# Minibinder replacements against a putative GNAT family N-acyltransferase

The target was a putative GNAT family N-acyltransferase from Sinobacterium, possibly a single domain of it.

Target sequence: MTTLNSSKIKVQPVNWFNYQKELTEIRTKVFIEEQSCPPDEEWDEYDRSSKHFIAYQDDIVLGCGRLMESGQIGRMAVYKHARGLGVGGAILATIVKYCAANNIENVMLNAQTHAIGFYQRYGFEATGDTFMEAGIPHQKMTLSN

Starting 83-residue binder: MEDFEPTAESRRFLWRLREIAKSTDDLDEVRRRQLEELERVRRELGPDDPFYRWLEEVLADDALFRMFVESLRTYKGLSQSVI

Co-folded model of the target and the binder:
Amino acid sequence: MTTLNSSKIKVQPVNWFNYQKELTEIRTKVFIEEQSCPPDEEWDEYDRSSKHFIAYQDDIVLGCGRLMESGQIGRMAVYKHARGLGVGGAILATIVKYCAANNIENVMLNAQTHAIGFYQRYGFEATGDTFMEAGIPHQKMTLSN
Amino acid sequence: MEDFEPTAESRRFLWRLREIAKSTDDLDEVRRRQLEELERVRRELGPDDPFYRWLEEVLADDALFRMFVESLRTYKGLSQSVI
């Protein structure tokens, strides 16, 4: 193979009802199959009402993310083969732009402490004390604009 | 306290540690069984692995242990991220 693929990662905001199949495929592969999340723990009541985001390159699905009505970002999943290529950043950047365009305030996430620097690059600031979630240290981060 | 980046392996261990935490209210039994898992972590990932070192520290300190167990028992998945 001698041709390099230079096409940009595109991220599309989607709703659950229209993209449920794609979203469940990504999250099943990443969280349930790879990370061993119990299947009955992965899906929750917030999926139906959240804004979702799907990342593509050349019509190939790479990952997804979720923005809850509360402004909480979560369920960010990138396929193993697509990690380290800026896909997570593209998803996050799109969510931030979406929030600004739609006047969504109180945008936040709980970052694993090792990843705080990543989120800082996208305008998030750590607040409050470190806490544990699922046995992993986290810190709340809020979007400062 | 040590910091670590979760991997598929460390998350599989965390799910087992969670099942132990939920199996009984007896914290002494939870700690004993989680210490058994810590030995498995050491064997499979090595004594220098950041997850092993972090878990060793957590299970050795009463306050950290209680926080750890509570976080496993109340897990809701809202912040889940693999990117």

The site included the target's Met132–Pro137 segment, its Val30–Glu42 stretch and a strand and loop around Met76. All structures and binding outcomes were predicted by computer, not measured. Each candidate carried binder replacements made in the current lead, initially the starting design, and displaced that lead only where stated.

## Glu5 to Lys, Leu64 to Lys, Ser71 to Asp

These replacements weakened predicted binding. Lys5 still lay against target His114, and Lys64 made no steady contact. Asp71 lost serine's contacts with target Met132 and Gly135, hydrogen-bonding instead to the Ala134 backbone. Its negative charge may have been unwelcome beside target Glu133.

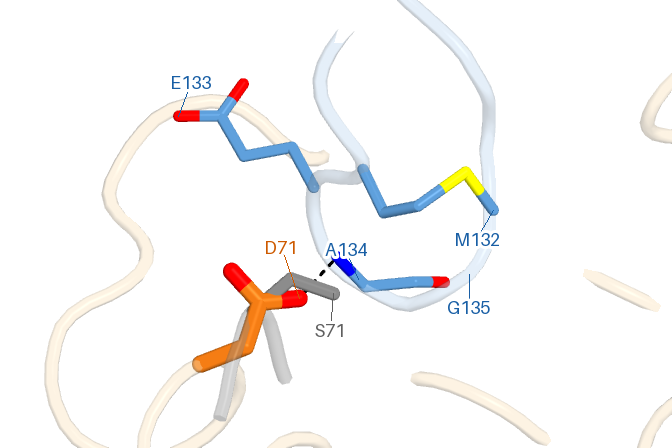
Ser71 to Asp near target Met132–Gly135, with the old side chain gray, the new one orange and target residues blue. Dashes in these pictures mark polar contacts in a single prediction; the text goes by what most predictions agree on, which may be fewer bonds.

## Asp3 to Ala, Ser71 to Gly, Tyr75 to Phe

Benchmarked against the current lead, this candidate ranked lower for predicted binding. Hydrogen bonds from Asp3 to target Thr113 and from Ser71 to the target's Gly135 backbone disappeared with those polar side chains. Phe75 also left target Ala134, so any of the three could have contributed.

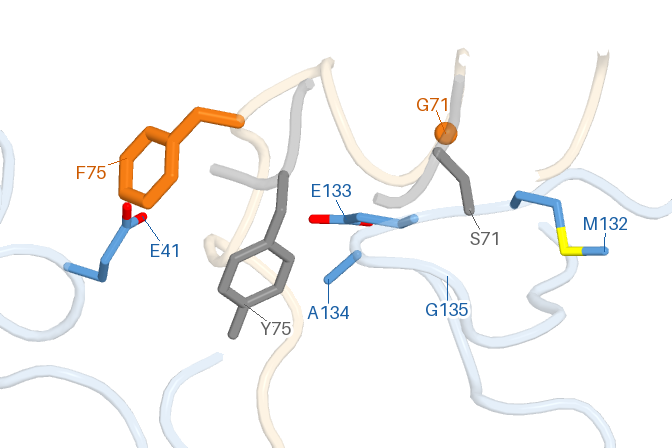
Ser71 to Gly and Tyr75 to Phe, with target Glu41 and Met132–Gly135.

## Ala8 to Gly

Once this replacement was made, the modelled grip was about as tight as before. Both residues only grazed target Glu34 and Gln35, suggesting that the methyl group contributed little.

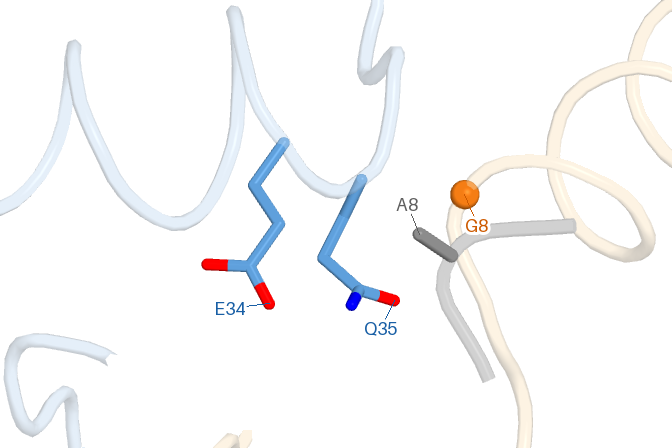
Ala8 to Gly beside target Glu34 and Gln35.

## Leu72 to Phe

Modelling suggested that the binder gained affinity, and this candidate became the current lead. Leucine had rested on target Ala134, whereas phenylalanine also covered Gly135. A flat ring plausibly suited these small residues, which leave the backbone accessible.

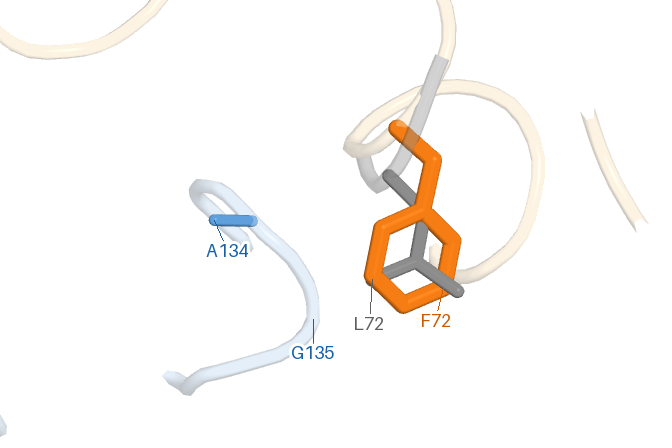
Leu72 to Phe beside target Ala134 and Gly135.

## Met67 to Leu, Phe68 to Thr, Ser81 to Gln

With these installed, the candidate was predicted to be a far inferior binder. Thr68 scarcely reached target Met132 and Gly135, which phenylalanine had covered, and Leu67 lost methionine's marginal contacts. Gln81 kept the hydrogen bond to target Tyr119 and added one to the Asn110 backbone. Lost aromatic packing was a plausible but unisolated cause.

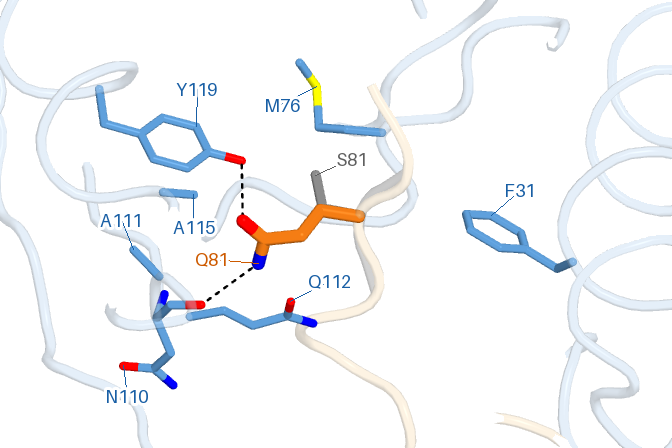
Ser81 to Gln among target Asn110, Gln112 and Tyr119.

## Gln80 to Arg

This replacement weakened predicted binding. Arginine turned a hydrogen bond with target Glu42 into a salt bridge, but brought positive charge close to target Arg75. Binder Ser79 also traded its bonds to target Asn110 and Glu133 for others. Repulsion and rearrangement may have outweighed the new ion pair.

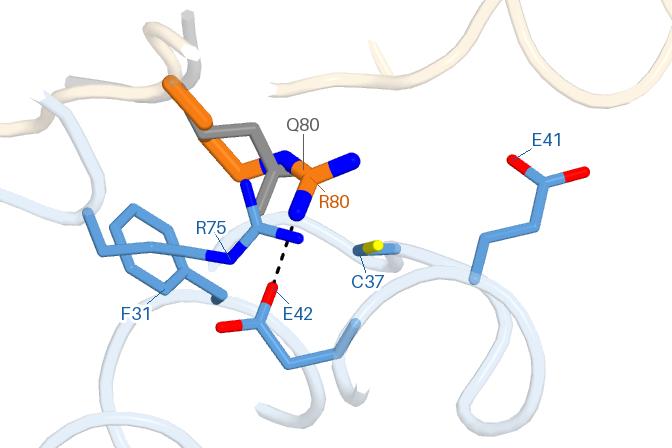
Gln80 to Arg near target Phe31, Glu42 and Arg75.

## Trp15 to Tyr, Trp54 to Arg

This candidate ranked far below the current lead for predicted binding, with no reliable placement on the target. Trp15 had covered target Ser36–Pro38 and bonded to the backbone there. Trp54 had lain on target Met132, Gly135 and Pro137, a nonpolar surface probably ill suited to arginine.

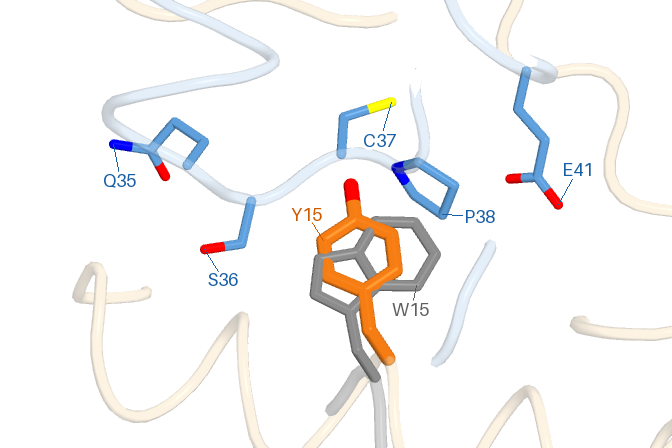
Trp15 to Tyr beside target Gln35–Pro38 and Glu41.

## Phe72 to Tyr

Once tyrosine was introduced, the modelled grip was much looser. The ring still covered target Ala134 and Gly135, so the contacts did not explain the drop. The added hydroxyl may have lacked a partner.

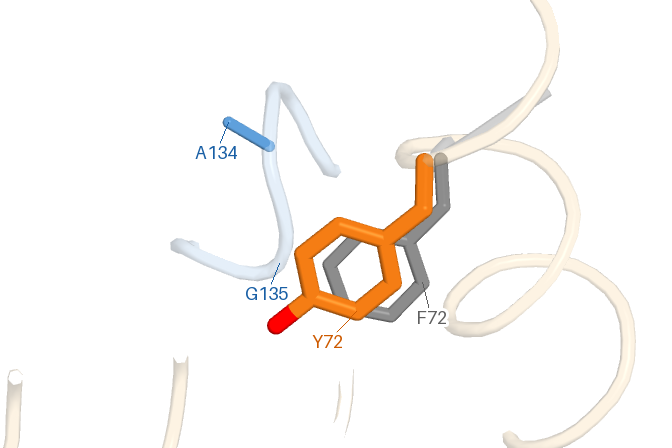
Phe72 to Tyr beside target Ala134 and Gly135.

## Leu14 to Lys, Phe72 to Met, Tyr75 to Asp

Modelling suggested a large loss of affinity and left the binder's position uncertain. Lysine put a charge where leucine had met target Gly135 and Ile136, and methionine removed the ring over target Ala134. Aspartate added an acid where tyrosine had brushed target Asp44. Each was a plausible liability.

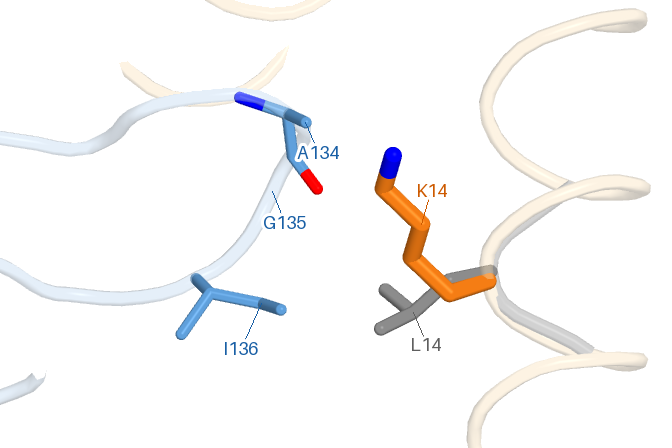
Leu14 to Lys near target Ala134–Ile136, with the candidate laid onto the earlier design's pose.

## Trp54 to Ile, Gly77 to Lys

With these installed, the candidate was predicted to be far inferior, and no convincing complex emerged. Isoleucine offered less surface to target Met132 and Pro137. Gly77 had bonded through its backbone to target Arg75, where lysine could have brought crowding and repulsion.

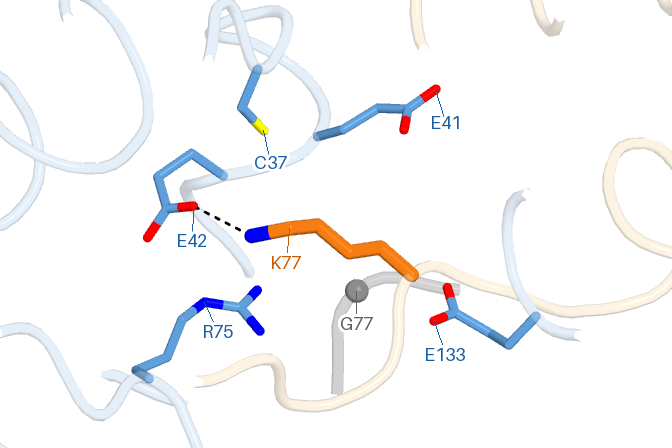
Gly77 to Lys near target Glu41, Glu42, Arg75 and Glu133.

## Arg11 to Tyr, Trp54 to Phe

This pair strengthened predicted binding and was carried into the current lead. Arginine had hydrogen-bonded to target Gln35. Tyrosine still lay against that residue, reached target Ile136 and bonded to Gln112, apparently using both ring and hydroxyl. Phe54 retained target Met132 and Pro137 but lost Gly135. Neither replacement was tested alone.

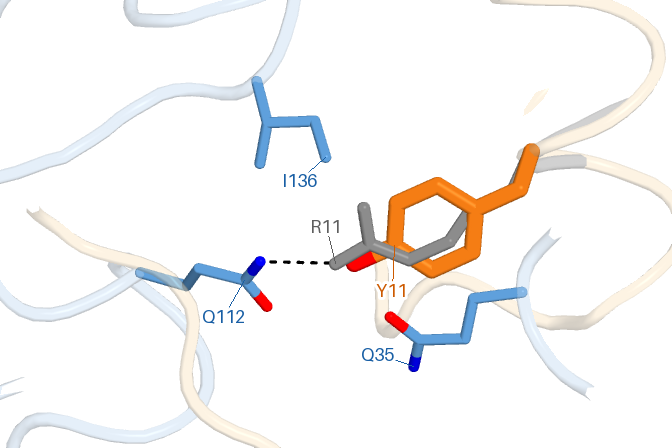
Arg11 to Tyr among target Gln35, Gln112 and Ile136.

## Phe72 to Tyr, in the Tyr11/Phe54 background

Benchmarked against the updated lead, tyrosine again ranked lower for predicted binding, though less severely. Its own contacts matched phenylalanine's, but binder Ser71 lost a backbone hydrogen bond to target Ala134, hinting that the hydroxyl disturbed the local fit.

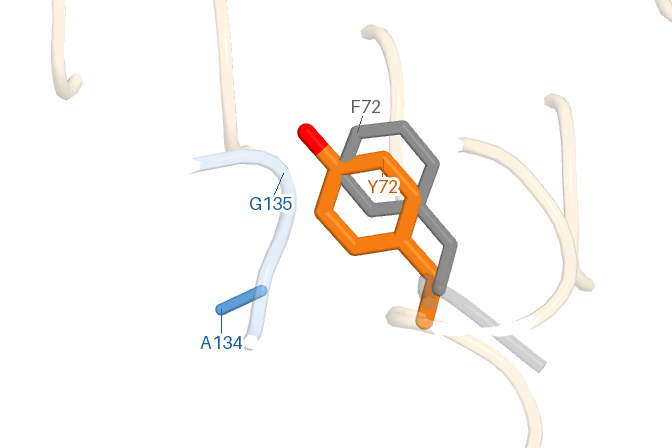
Phe72 to Tyr with target Ala134 and Gly135.

## Ser71 to Phe, Phe72 to Trp, Ser81 to Leu

Once these were made, the predicted grip was far looser and no dependable pose remained. The serines had hydrogen-bonded to the target's Gly135 backbone and Tyr119, which nonpolar side chains could not do. Two enlarged neighbours may also have crowded the target loop.

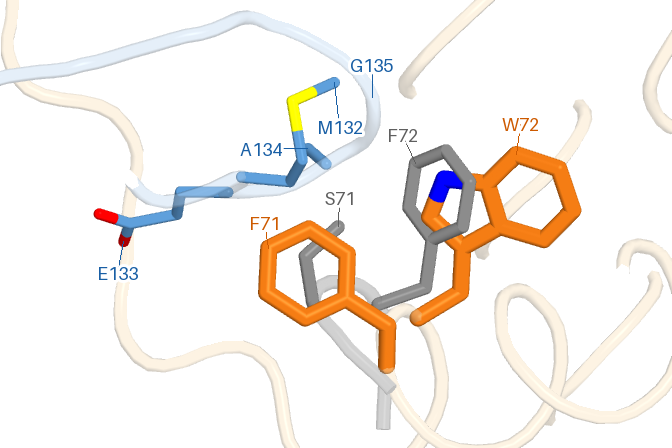
Ser71 to Phe and Phe72 to Trp beside target Met132–Gly135.

## Met1 to Phe, Leu14 to Trp

Modelling suggested that the binder lost much affinity. Phe1 added contact with target Thr130, and Trp14 exchanged target Gly135 for Ala134, bonding to its backbone. However, binder Pro6 and Tyr11 both lost target Ile136, suggesting that the bulky indole displaced them.

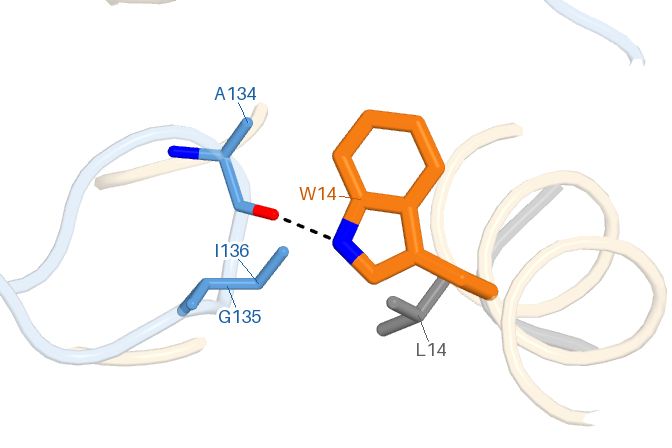
Leu14 to Trp beside target Ala134–Ile136.

## Trp15 to Arg, Gln80 to Thr, Val82 to Trp

With these installed, the candidate was predicted to be a roughly equivalent binder. Arg15 kept only target Ser36. Thr80 left target Glu42 and bonded to the Ile73 and Asn110 backbones, while Trp82 retained target Phe31 and reached Cys37. New contacts from the rearranged tail may have offset the losses.

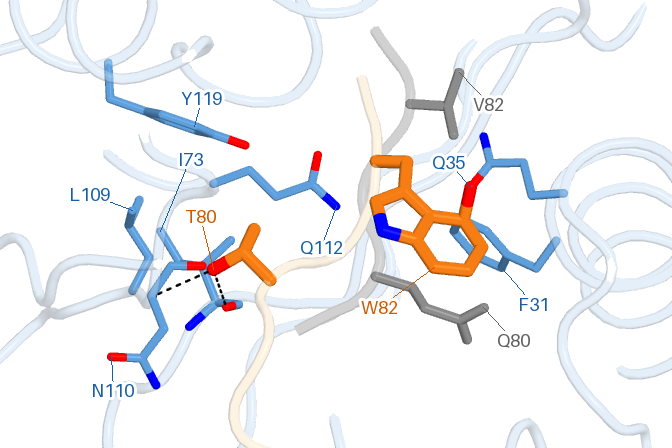
Gln80 to Thr and Val82 to Trp near target Phe31, Ile73 and Asn110, with the old binder laid onto the new pose.

## Leu45 to Met, Leu78 to Gly, Ile83 to Leu

These replacements strengthened predicted binding and entered the current lead. Binder position 45 made no steady target contact either way. Gly78 gave up packing on target Tyr46 and Met68 but formed a backbone hydrogen bond to Arg75, perhaps helped by glycine's flexibility. Leu83 kept target Met76 and Phe118 and exchanged Gly88 for Tyr119. The gain could not be assigned to one change, and came despite binder Ser79 losing hydrogen bonds.

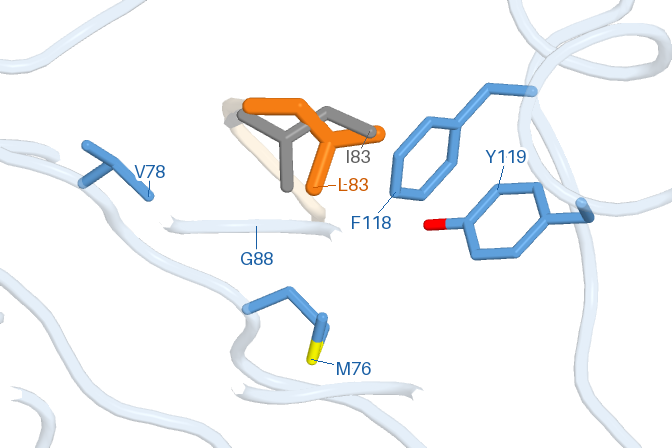
Ile83 to Leu among target Met76, Gly88, Phe118 and Tyr119.

## Met67 to Tyr

Against the current lead, this candidate ranked lower for predicted binding. Methionine had only skimmed target Met132, whereas tyrosine packed on target Phe131. Binder Gln80 lost its backbone bond to target Arg75, although the contacts did not establish a cause.

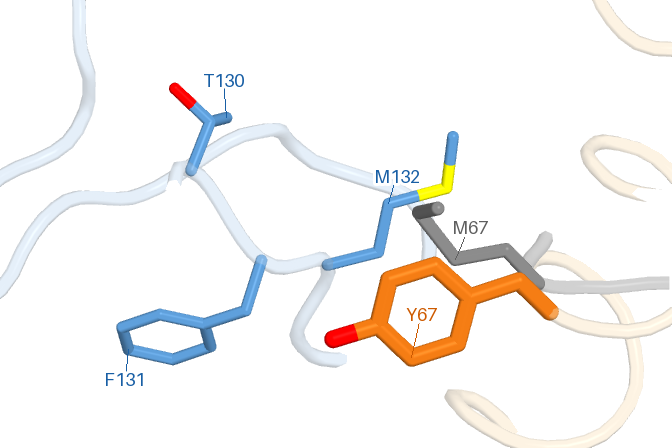
Met67 to Tyr beside target Thr130–Met132.

## Pro6 to Gly, Val82 to Ala

Once both were made, the modelled grip was far looser and the placement unreliable. Pro6 had rested on target His114 and Ile136, and Val82 on target Val30, Phe31 and Arg83. Both replacements removed nonpolar surface, and glycine probably also loosened the binder's N-terminal loop.

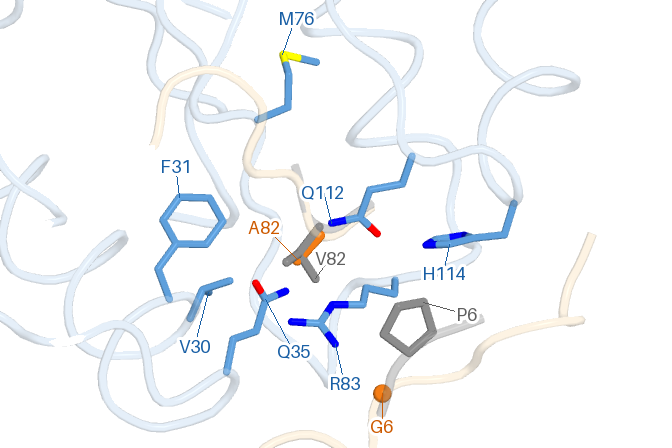
Val82 to Ala and Pro6 to Gly, with target Val30, Phe31, Arg83 and His114.

## The final design

The best design carried Arg11 to Tyr, Leu45 to Met, Trp54 to Phe, Leu72 to Phe, Leu78 to Gly and Ile83 to Leu. It ranked far above the start for predicted binding, with a confidently modelled interface.

Final sequence: MEDFEPTAESYRFLWRLREIAKSTDDLDEVRRRQLEELERVRREMGPDDPFYRFLEEVLADDALFRMFVESFRTYKGGSQSVL

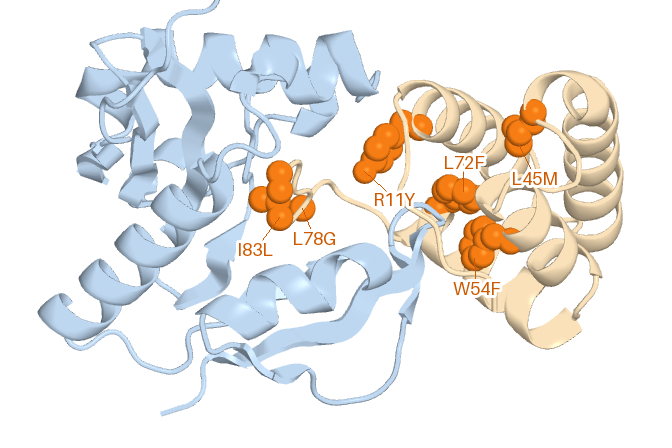
The final complex, with the target pale blue, the binder pale orange and side chains differing from the start as orange spheres.

## What the predictions favored

The predictions favored nonpolar cover around the target's Met132–Pro137 segment: phenylalanines at binder positions 54, 68 and 72, with Leu14 and Pro6 against target Ile136. Binder Tyr11 combined packing with a hydrogen bond, and a small Ser71 bonded to the target backbone. Binder Trp15 covered target Ser36–Pro38, although one rearranged candidate fared comparably without it.

In the binder's tail, they favored Gly78 and Gln80 bonding through their backbones to target Arg75, a polar residue at 81 for target Tyr119, and hydrophobic residues at 82 and 83 against target Phe31, Met76 and Phe118.

Tyrosine at binder position 67 or 72 and arginine at 80 were each disfavored alone. Combined replacements argued less directly against charge at 14, 54, 71 or 77, added bulk at 14 or 71, and smaller side chains at 6, 68 or 82.